User: What surface does this 76-residue minibinder cover on its target, a DUF3703 domain-containing protein from Alphaproteobacteria?

Target: MQNEITNALSRAAASRAAGDIDAAWNALQRAHVISQPALLPHLVVHRAMLSLAVAQRDGKEVSGQLLRLALAPVGHMLGRTPWGNPGRSNVSKFARAPLPDDVARLYAQAGVEVK

Starting binder: GKKKKIAKIIATVLVILILTVEFIVLNEYDKKNFPEGPDPEDNLTTFIVGVIYVIKNTDEVYDSVMEFVNDDDDDQ

A model of the two together, with the target as the first chain:
């Protein structure tokens, strides 16, 4: 799981540097779903999302990422993870989504139970 | 009301404290785990923007905290 998160974050950074903002967000959304079982990587991803939102001056995304950063540790400790959520402000922070097949296998290998 | 204003200040302070702890922890975590991640200067800028936003938007911060708390109560 760590390698896949690192790969997705690297793709996001490269896409952002190339000016391909849509590709950057797609990579960050993948990194978010992969990182949900692990608090620290999950927070790293949200911080990366916040950084991109700030660079784009997207106030809605900035506010959404700040609140997710503040609430994610509490939600993680309480076991209230919205599995499969892309982590974007255009989706409710409580919404669940089907996991891509490869991510579901990563979760299974890590012993993460998804309902 | 006066009690609601106090609750908004408390929520704002708690959010800033959480963000501050996260900034410190993630700064150390990045050194070992994501050396190709965002530059440290960008991370500081992101943190400063976050704190300013929270201070300027106490109503929105409070509403979001209460929405999270109420979601715990709604579907169970």
């Amino acid at each position: 799981m760590q390698n896949e998160i690192t790969n997705a974050l690297s793709r996001a950074a490269a896409s952002r540097a190339a000016g391909d903002i849509d590709a950057a967000w797609n990579a960050l959304q993948r990194a978010h779903v992969i990182s949900q079982p692990a608090l620290l990587p999950h927070l790293v991803v949200h911080r990366a999302m916040l950084s991109l939102a700030v660079a784009q001056r997207d106030g809605k995304e900035v506010s959404g990422q700040l609140l997710r950063l503040a609430l994610a540790p509490v939600g993680h400790m309480l076991g209230r993870t919205p599995w499969g959520n892309p982590g974007r402000s255009n989706v409710s922070k409580f919404a669940r989504a089907p996991l891509p097949d490869d991510v579901a296998r990563l979760y299974a290998q890590a012993g993460v139970e998804v309902k | 009301g006066k009690k609601k204003k106090i609750a908004k200040i408390i929520a704002t302070v708690l959010v800033i404290l959480i963000l501050t702890v996260e900034f410190i922890v993630l700064n150390e975590y990045d050194k070992k785990n994501f050396p190709e991640g965002p530059d440290p200067e960008d991370n500081l800028t992101t943190f400063i923007v976050g704190v300013i936003y929270v201070i300027k938007n106490t109503d929105e911060v409070y509403d979001s905290v209460m929405e999270f708390v109420n979601d715990d109560d709604d579907d169970q």

Expert: It covers a mostly helical, largely hydrophobic face, including the target's Leu43, Val44, Leu66 and Ala70, with charged groups at Arg47, Arg80 and Lys93. All structures and binding outcomes here are predicted, not measured.

User: Will tyrosine in place of Phe23, glycine in place of Ser64 and tyrosine in place of Asp72 let the binder engage the target more strongly?

Expert: Yes, more strongly, by prediction. In the third helix, Tyr72 trades a salt bridge to the target's Arg80 for packing against Leu78 and Arg80, while binder Asp75 takes up that pairing. Gly64 mostly gives up serine's contact with target Leu67, and position 23 stays off the interface. The added aromatic surface may help, though no change is tested alone. This becomes the template, the best design so far and the base for further changes.

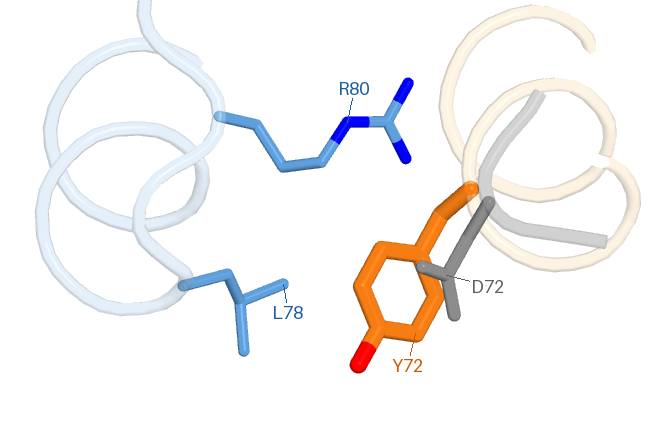
Tyrosine in place of Asp72 beside target Leu78 and Arg80, with the old side chain gray, the new one orange and target residues blue. Only one of the repeated predictions is pictured each time, with dashes for its possible hydrogen bonds; the text follows the consensus of the predictions, so the two can differ.

User: Does the variant with isoleucine in place of Asp73 bind more tightly than the template?

Expert: Yes, it is predicted to bind more tightly, and the change is kept. Neither side chain makes steady contact with the target, so the interface offers no explanation. Removing a charge from this acidic end may steady the third helix.

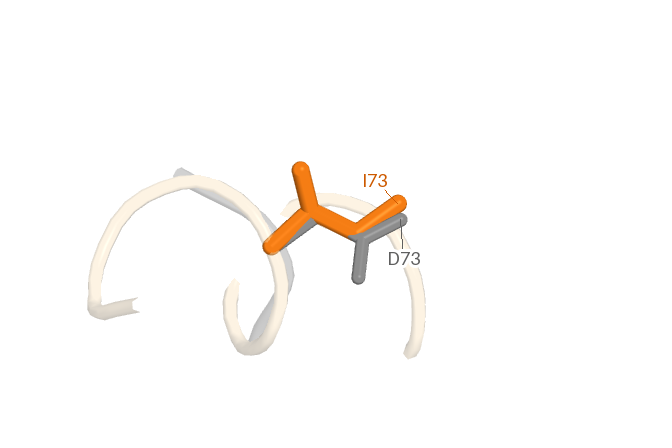
Isoleucine in place of Asp73, with no target residue close enough to draw.

User: How would you classify glutamine in place of Asn33?

Expert: Neutral, as modelled. Asparagine at this end of the first helix has no lasting contact, and the longer amide only grazes the target's Gln2. The template stands.

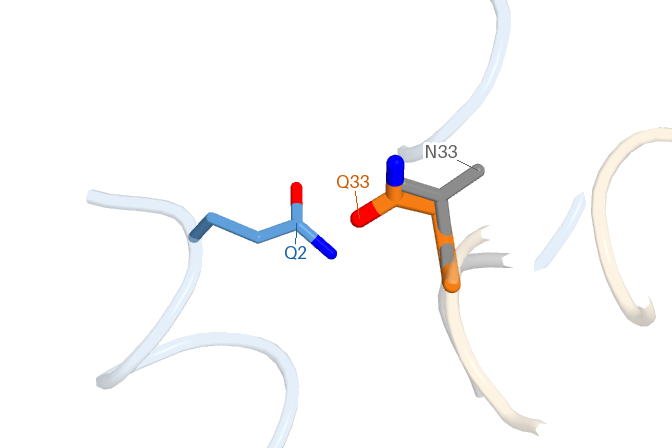
Glutamine in place of Asn33, near target Gln2.

User: Would threonine in place of Val13 and tyrosine in place of Phe34 make any difference?

Expert: Yes, stronger binding is predicted, and both join the template. Position 13 stays clear of the target. In the loop, Tyr34 keeps the ring's contacts with target Thr6 and Leu9 and also reaches Val44. Binder Tyr29 gains a hydrogen bond to Gln2, while binder Asp42 loses one to Ser51. A better-seated loop is plausible, but the credit cannot be divided.

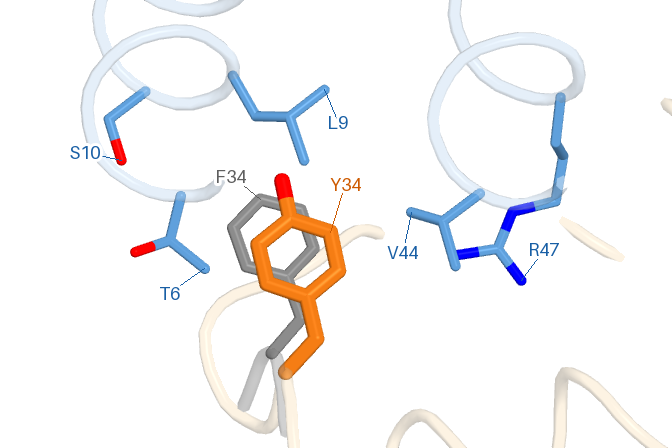
Tyrosine in place of Phe34, among target Thr6, Leu9, Ser10, Val44 and Arg47.

User: What affinity change is expected with valine in place of Glu22, leucine in place of Gly37 and phenylalanine in place of Asn43?

Expert: A predicted decrease. Val22 still lies against the target's Leu43, Phe43 still meets Arg47, and Leu37 in the loop newly reaches Leu9. The hydrogen bond from binder Tyr29 to Gln2 disappears, however. Extra hydrophobic contact does not appear to be enough.

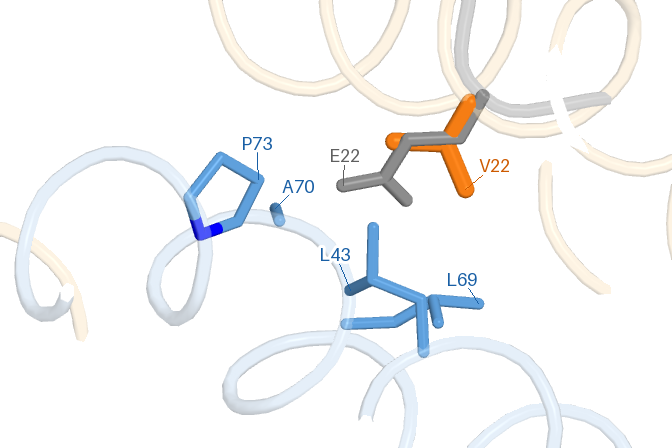
Valine in place of Glu22, with target Leu43, Leu69, Ala70 and Pro73.

User: With isoleucine in place of Thr20, threonine in place of Tyr53 and glutamate in place of Asp71, does the binder retain less affinity?

Expert: Yes, less is predicted. In the second helix, Tyr53 hydrogen-bonds to the backbone of target Gly59 and lies across Val62, Ser63 and Leu66; threonine keeps only Val62 and Leu66. Glu71 still touches target Phe94 but loses the salt bridge to Arg80. Position 20 remains out of contact. Either loss could matter.

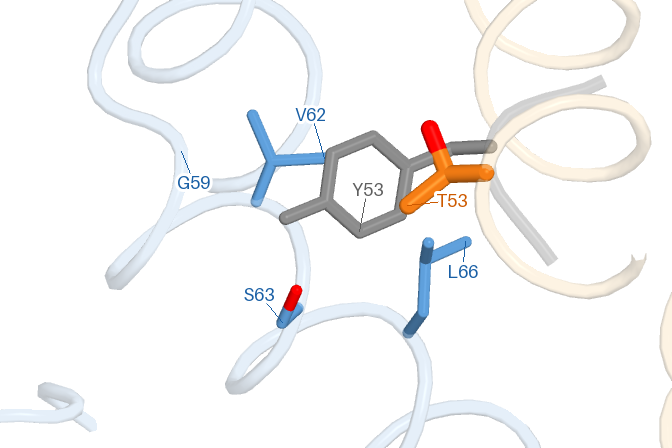
Threonine in place of Tyr53, with target Gly59, Val62, Ser63 and Leu66.

User: Will glutamate in place of Asp71 and asparagine in place of Asp75 strengthen binding?

Expert: No, the computed strength is about the same, so the template stays. Both salt bridges to the target's Arg80 go, while Glu71 keeps touching Phe94 and Asn75 rests against Arg80. Those charge pairs seem dispensable, perhaps because water competes for them.

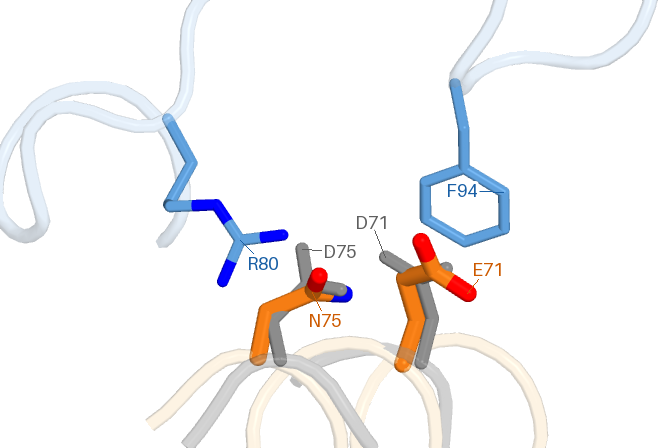
Glutamate in place of Asp71 and asparagine in place of Asp75, beside target Arg80 and Phe94.

User: Is binding tighter with just threonine in place of Tyr53 and glutamate in place of Asp71?

Expert: No, it is modelled as weaker. The contacts with target Gly59 and Ser63 vanish again, as does position 71's salt bridge. Since Glu71 was tolerated alongside Asn75, suspicion falls on the missing tyrosine.

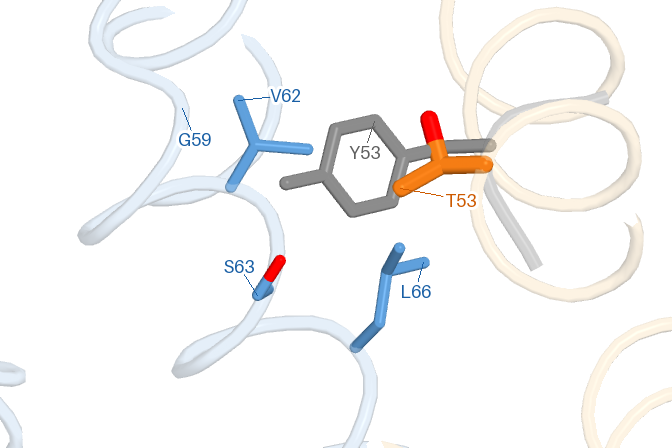
Threonine in place of Tyr53, facing target Gly59, Val62, Ser63 and Leu66.

User: How would you classify serine in place of Thr12, aspartate in place of Glu36 and alanine in place of Lys56?

Expert: Affinity-reducing, by prediction. Positions 12 and 56 have no steady target contact before or after, and the shorter Asp36 loses only a glancing touch on target Thr6. The hydrogen bond to Gln2 passes from binder Tyr29 to Tyr34. These small shifts do not readily explain the decline.

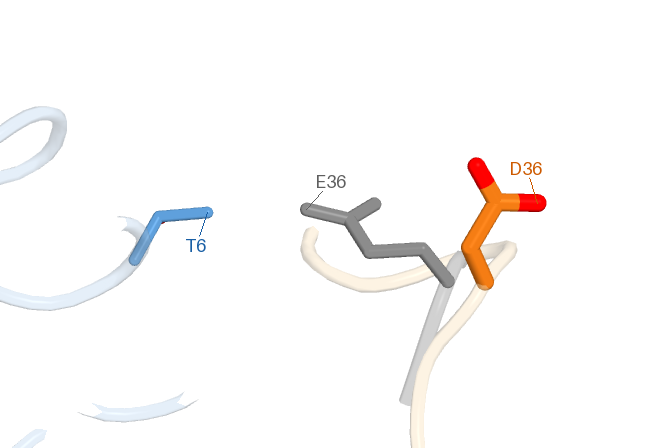
Aspartate in place of Glu36, near target Thr6.

User: Would lysine in place of Glu22, isoleucine in place of Val54 and leucine in place of Phe68 alter binding?

Expert: Yes, predicted binding is far weaker, and the binder no longer settles into a reliable position, so new contacts cannot be read. In the template, Glu22 lies against target Leu43, Val54 brushes Leu66, and Phe68 covers Leu71, Val74, Gly75 and Leu78. Leucine may underfill that patch, though the charge reversal at position 22 could also be responsible.

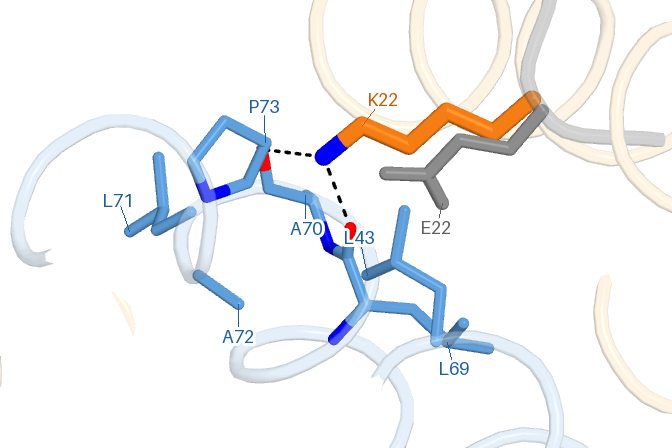
Lysine in place of Glu22, with target Leu43 and the stretch from Leu69 to Pro73.

User: What is expected from glycine in place of Glu22, arginine in place of Asp30 and phenylalanine in place of Pro38?

Expert: A large decrease in predicted affinity. Gly22 loses the target's Leu43 and may loosen the first helix. Arg30 replaces a salt bridge to target Arg47 with a nearby like charge, which probably repels it. Phe38 reaches Leu9 and Ala13, where proline only skimmed Arg47, but the variant also loses binder Leu26's contact with Val44 and the hydrogen bonds from Tyr29 and Tyr53.

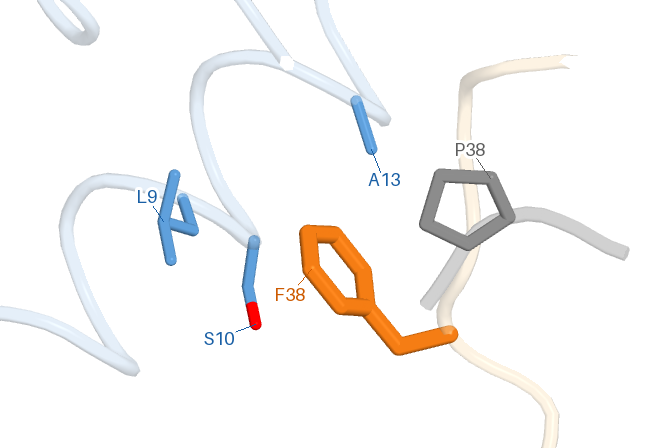
Phenylalanine in place of Pro38 near target Leu9, Ser10 and Ala13, with the old binder laid onto the new pose.

User: Does phenylalanine in place of Asn43, alone, leave less affinity than the template has?

Expert: Yes, less in the model. Both side chains rest against the target's Arg47, and binder Tyr29 loses its hydrogen bond to Gln2, although Asp42 regains its bond to Ser51. A small polar amide may fit beside this arginine better than a bulky ring.

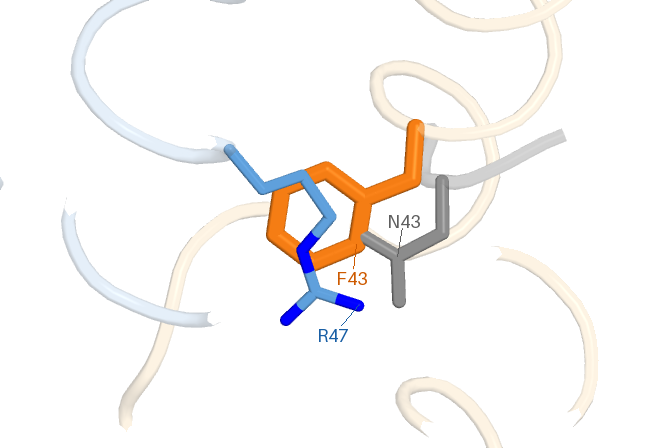
Phenylalanine in place of Asn43, beside target Arg47.

User: Will threonine in place of Tyr53, on its own, give stronger binding?

Expert: No, weaker binding is predicted. Threonine touches only the target's Leu66, giving up Val62, Ser63 and the backbone hydrogen bond to Gly59. This change is costly by itself, probably because the short side chain cannot span the patch or bring its hydroxyl far enough.

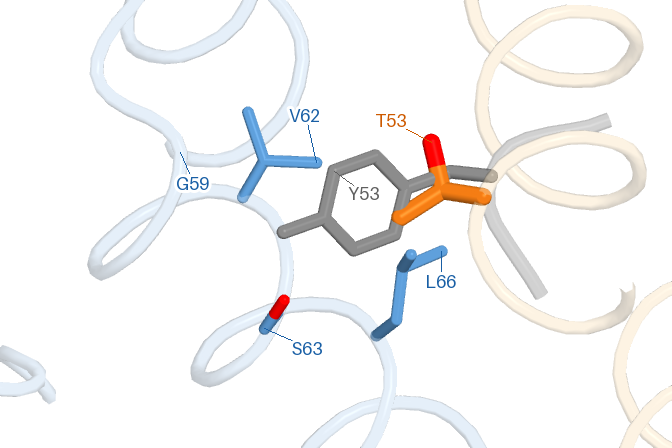
Threonine in place of Tyr53, opposite target Gly59, Val62, Ser63 and Leu66.

User: Is binding tighter with phenylalanine in place of both Tyr34 and Asn43?

Expert: No, it is computed to be weaker. Phe34 keeps target Thr6 and Leu9 but lets go of Val44, Phe43 stays against Arg47, and binder Tyr53 loses its bond to Gly59. Phe43 is already unfavorable alone, so this says little about the value of Tyr34's hydroxyl.

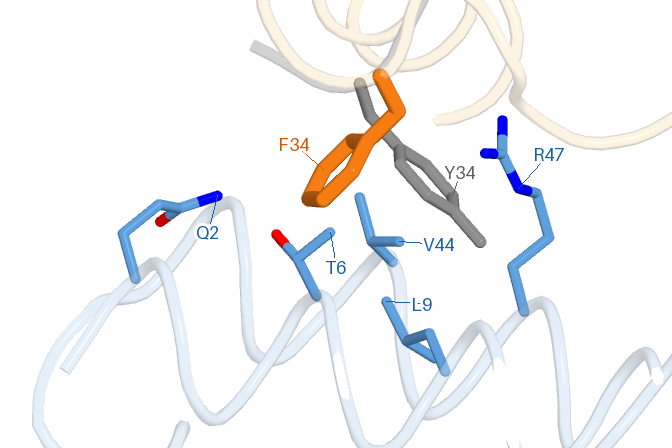
Phenylalanine in place of Tyr34, with target Gln2, Thr6, Leu9, Val44 and Arg47.

User: How would you classify aspartate in place of Leu19, arginine in place of Tyr34 and phenylalanine in place of Glu67?

Expert: Strongly affinity-reducing, as predicted. Leu19 sits against target Leu69, whereas Asp19 only skims Leu69 and Ala70. Arg34 abandons Thr6, Leu9 and Val44. Phe67 keeps the contact with Phe94 but cannot pair with Lys93. Charges seem ill-suited to those largely nonpolar patches, though each change's share is unknown.

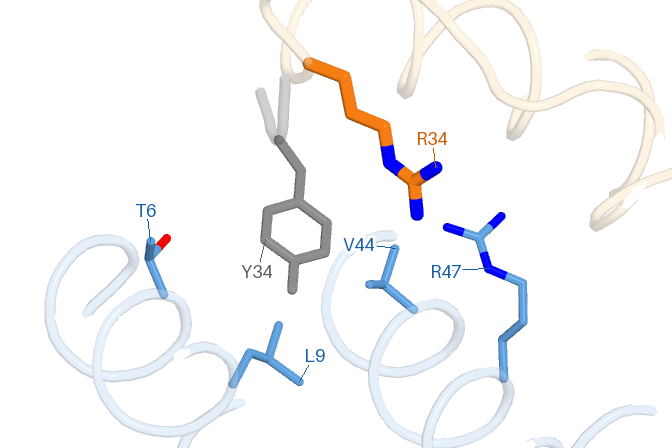
Arginine in place of Tyr34, with target Thr6, Leu9, Val44 and Arg47.

User: Would asparagine in place of Thr46 and phenylalanine in place of Val49 make the binder behave differently?

Expert: Yes, it is expected to bind more weakly. Asn46 moves from target Leu50 and Ser51 to Val54. Phe49 keeps Val54 and adds Val62, which binder Tyr53 no longer touches. The larger ring may crowd its neighbor in the second helix.

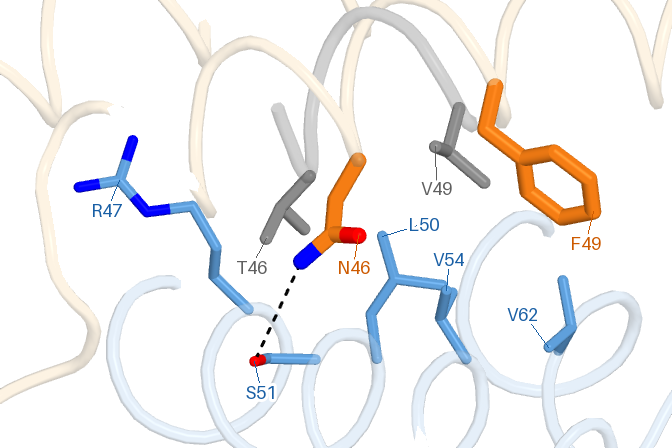
Asparagine in place of Thr46 and phenylalanine in place of Val49, with target Arg47, Leu50, Ser51, Val54 and Val62.

User: Which design comes out best, and what does this target want?

Expert: The best carries Thr13, Tyr23, Tyr34, Gly64, Tyr72 and Ile73. It is predicted to bind far better than the start, with a confidently modelled interface.

Final binder: GKKKKIAKIIATTLVILILTVEYIVLNEYDKKNYPEGPDPEDNLTTFIVGVIYVIKNTDEVYDGVMEFVNDYIDDQ

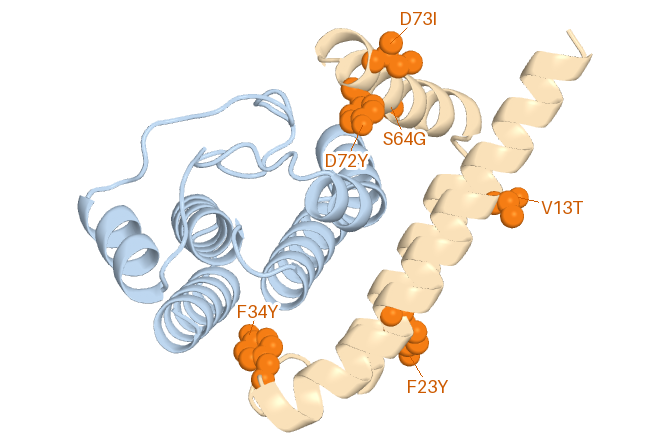
The whole final complex, with the target pale blue, the binder pale orange and side chains that differ from the start as orange spheres.

The predictions favor a hydrophobic first helix, with binder Val15, Ile18 and Leu19 over target Leu69 and Ala70, and Leu26 and Tyr29 around Val44. They favor aromatics at binder position 34 against Thr6 and Leu9, position 53 across Gly59 to Leu66, and positions 68 and 72 around Leu78. Of these, only Tyr53 is supported by a change made alone.

Beside target Arg47, the predictions favor acidic Asp30 and small, polar Asn43. Binder Glu22, Thr46, Val49 and Glu67 look worth keeping, though each was only changed alongside others, while the salt bridges to Arg80 appear optional. Avoid threonine at position 53 and phenylalanine at 43, and be wary of positive charge facing Arg47 or new charges on the hydrophobic patches.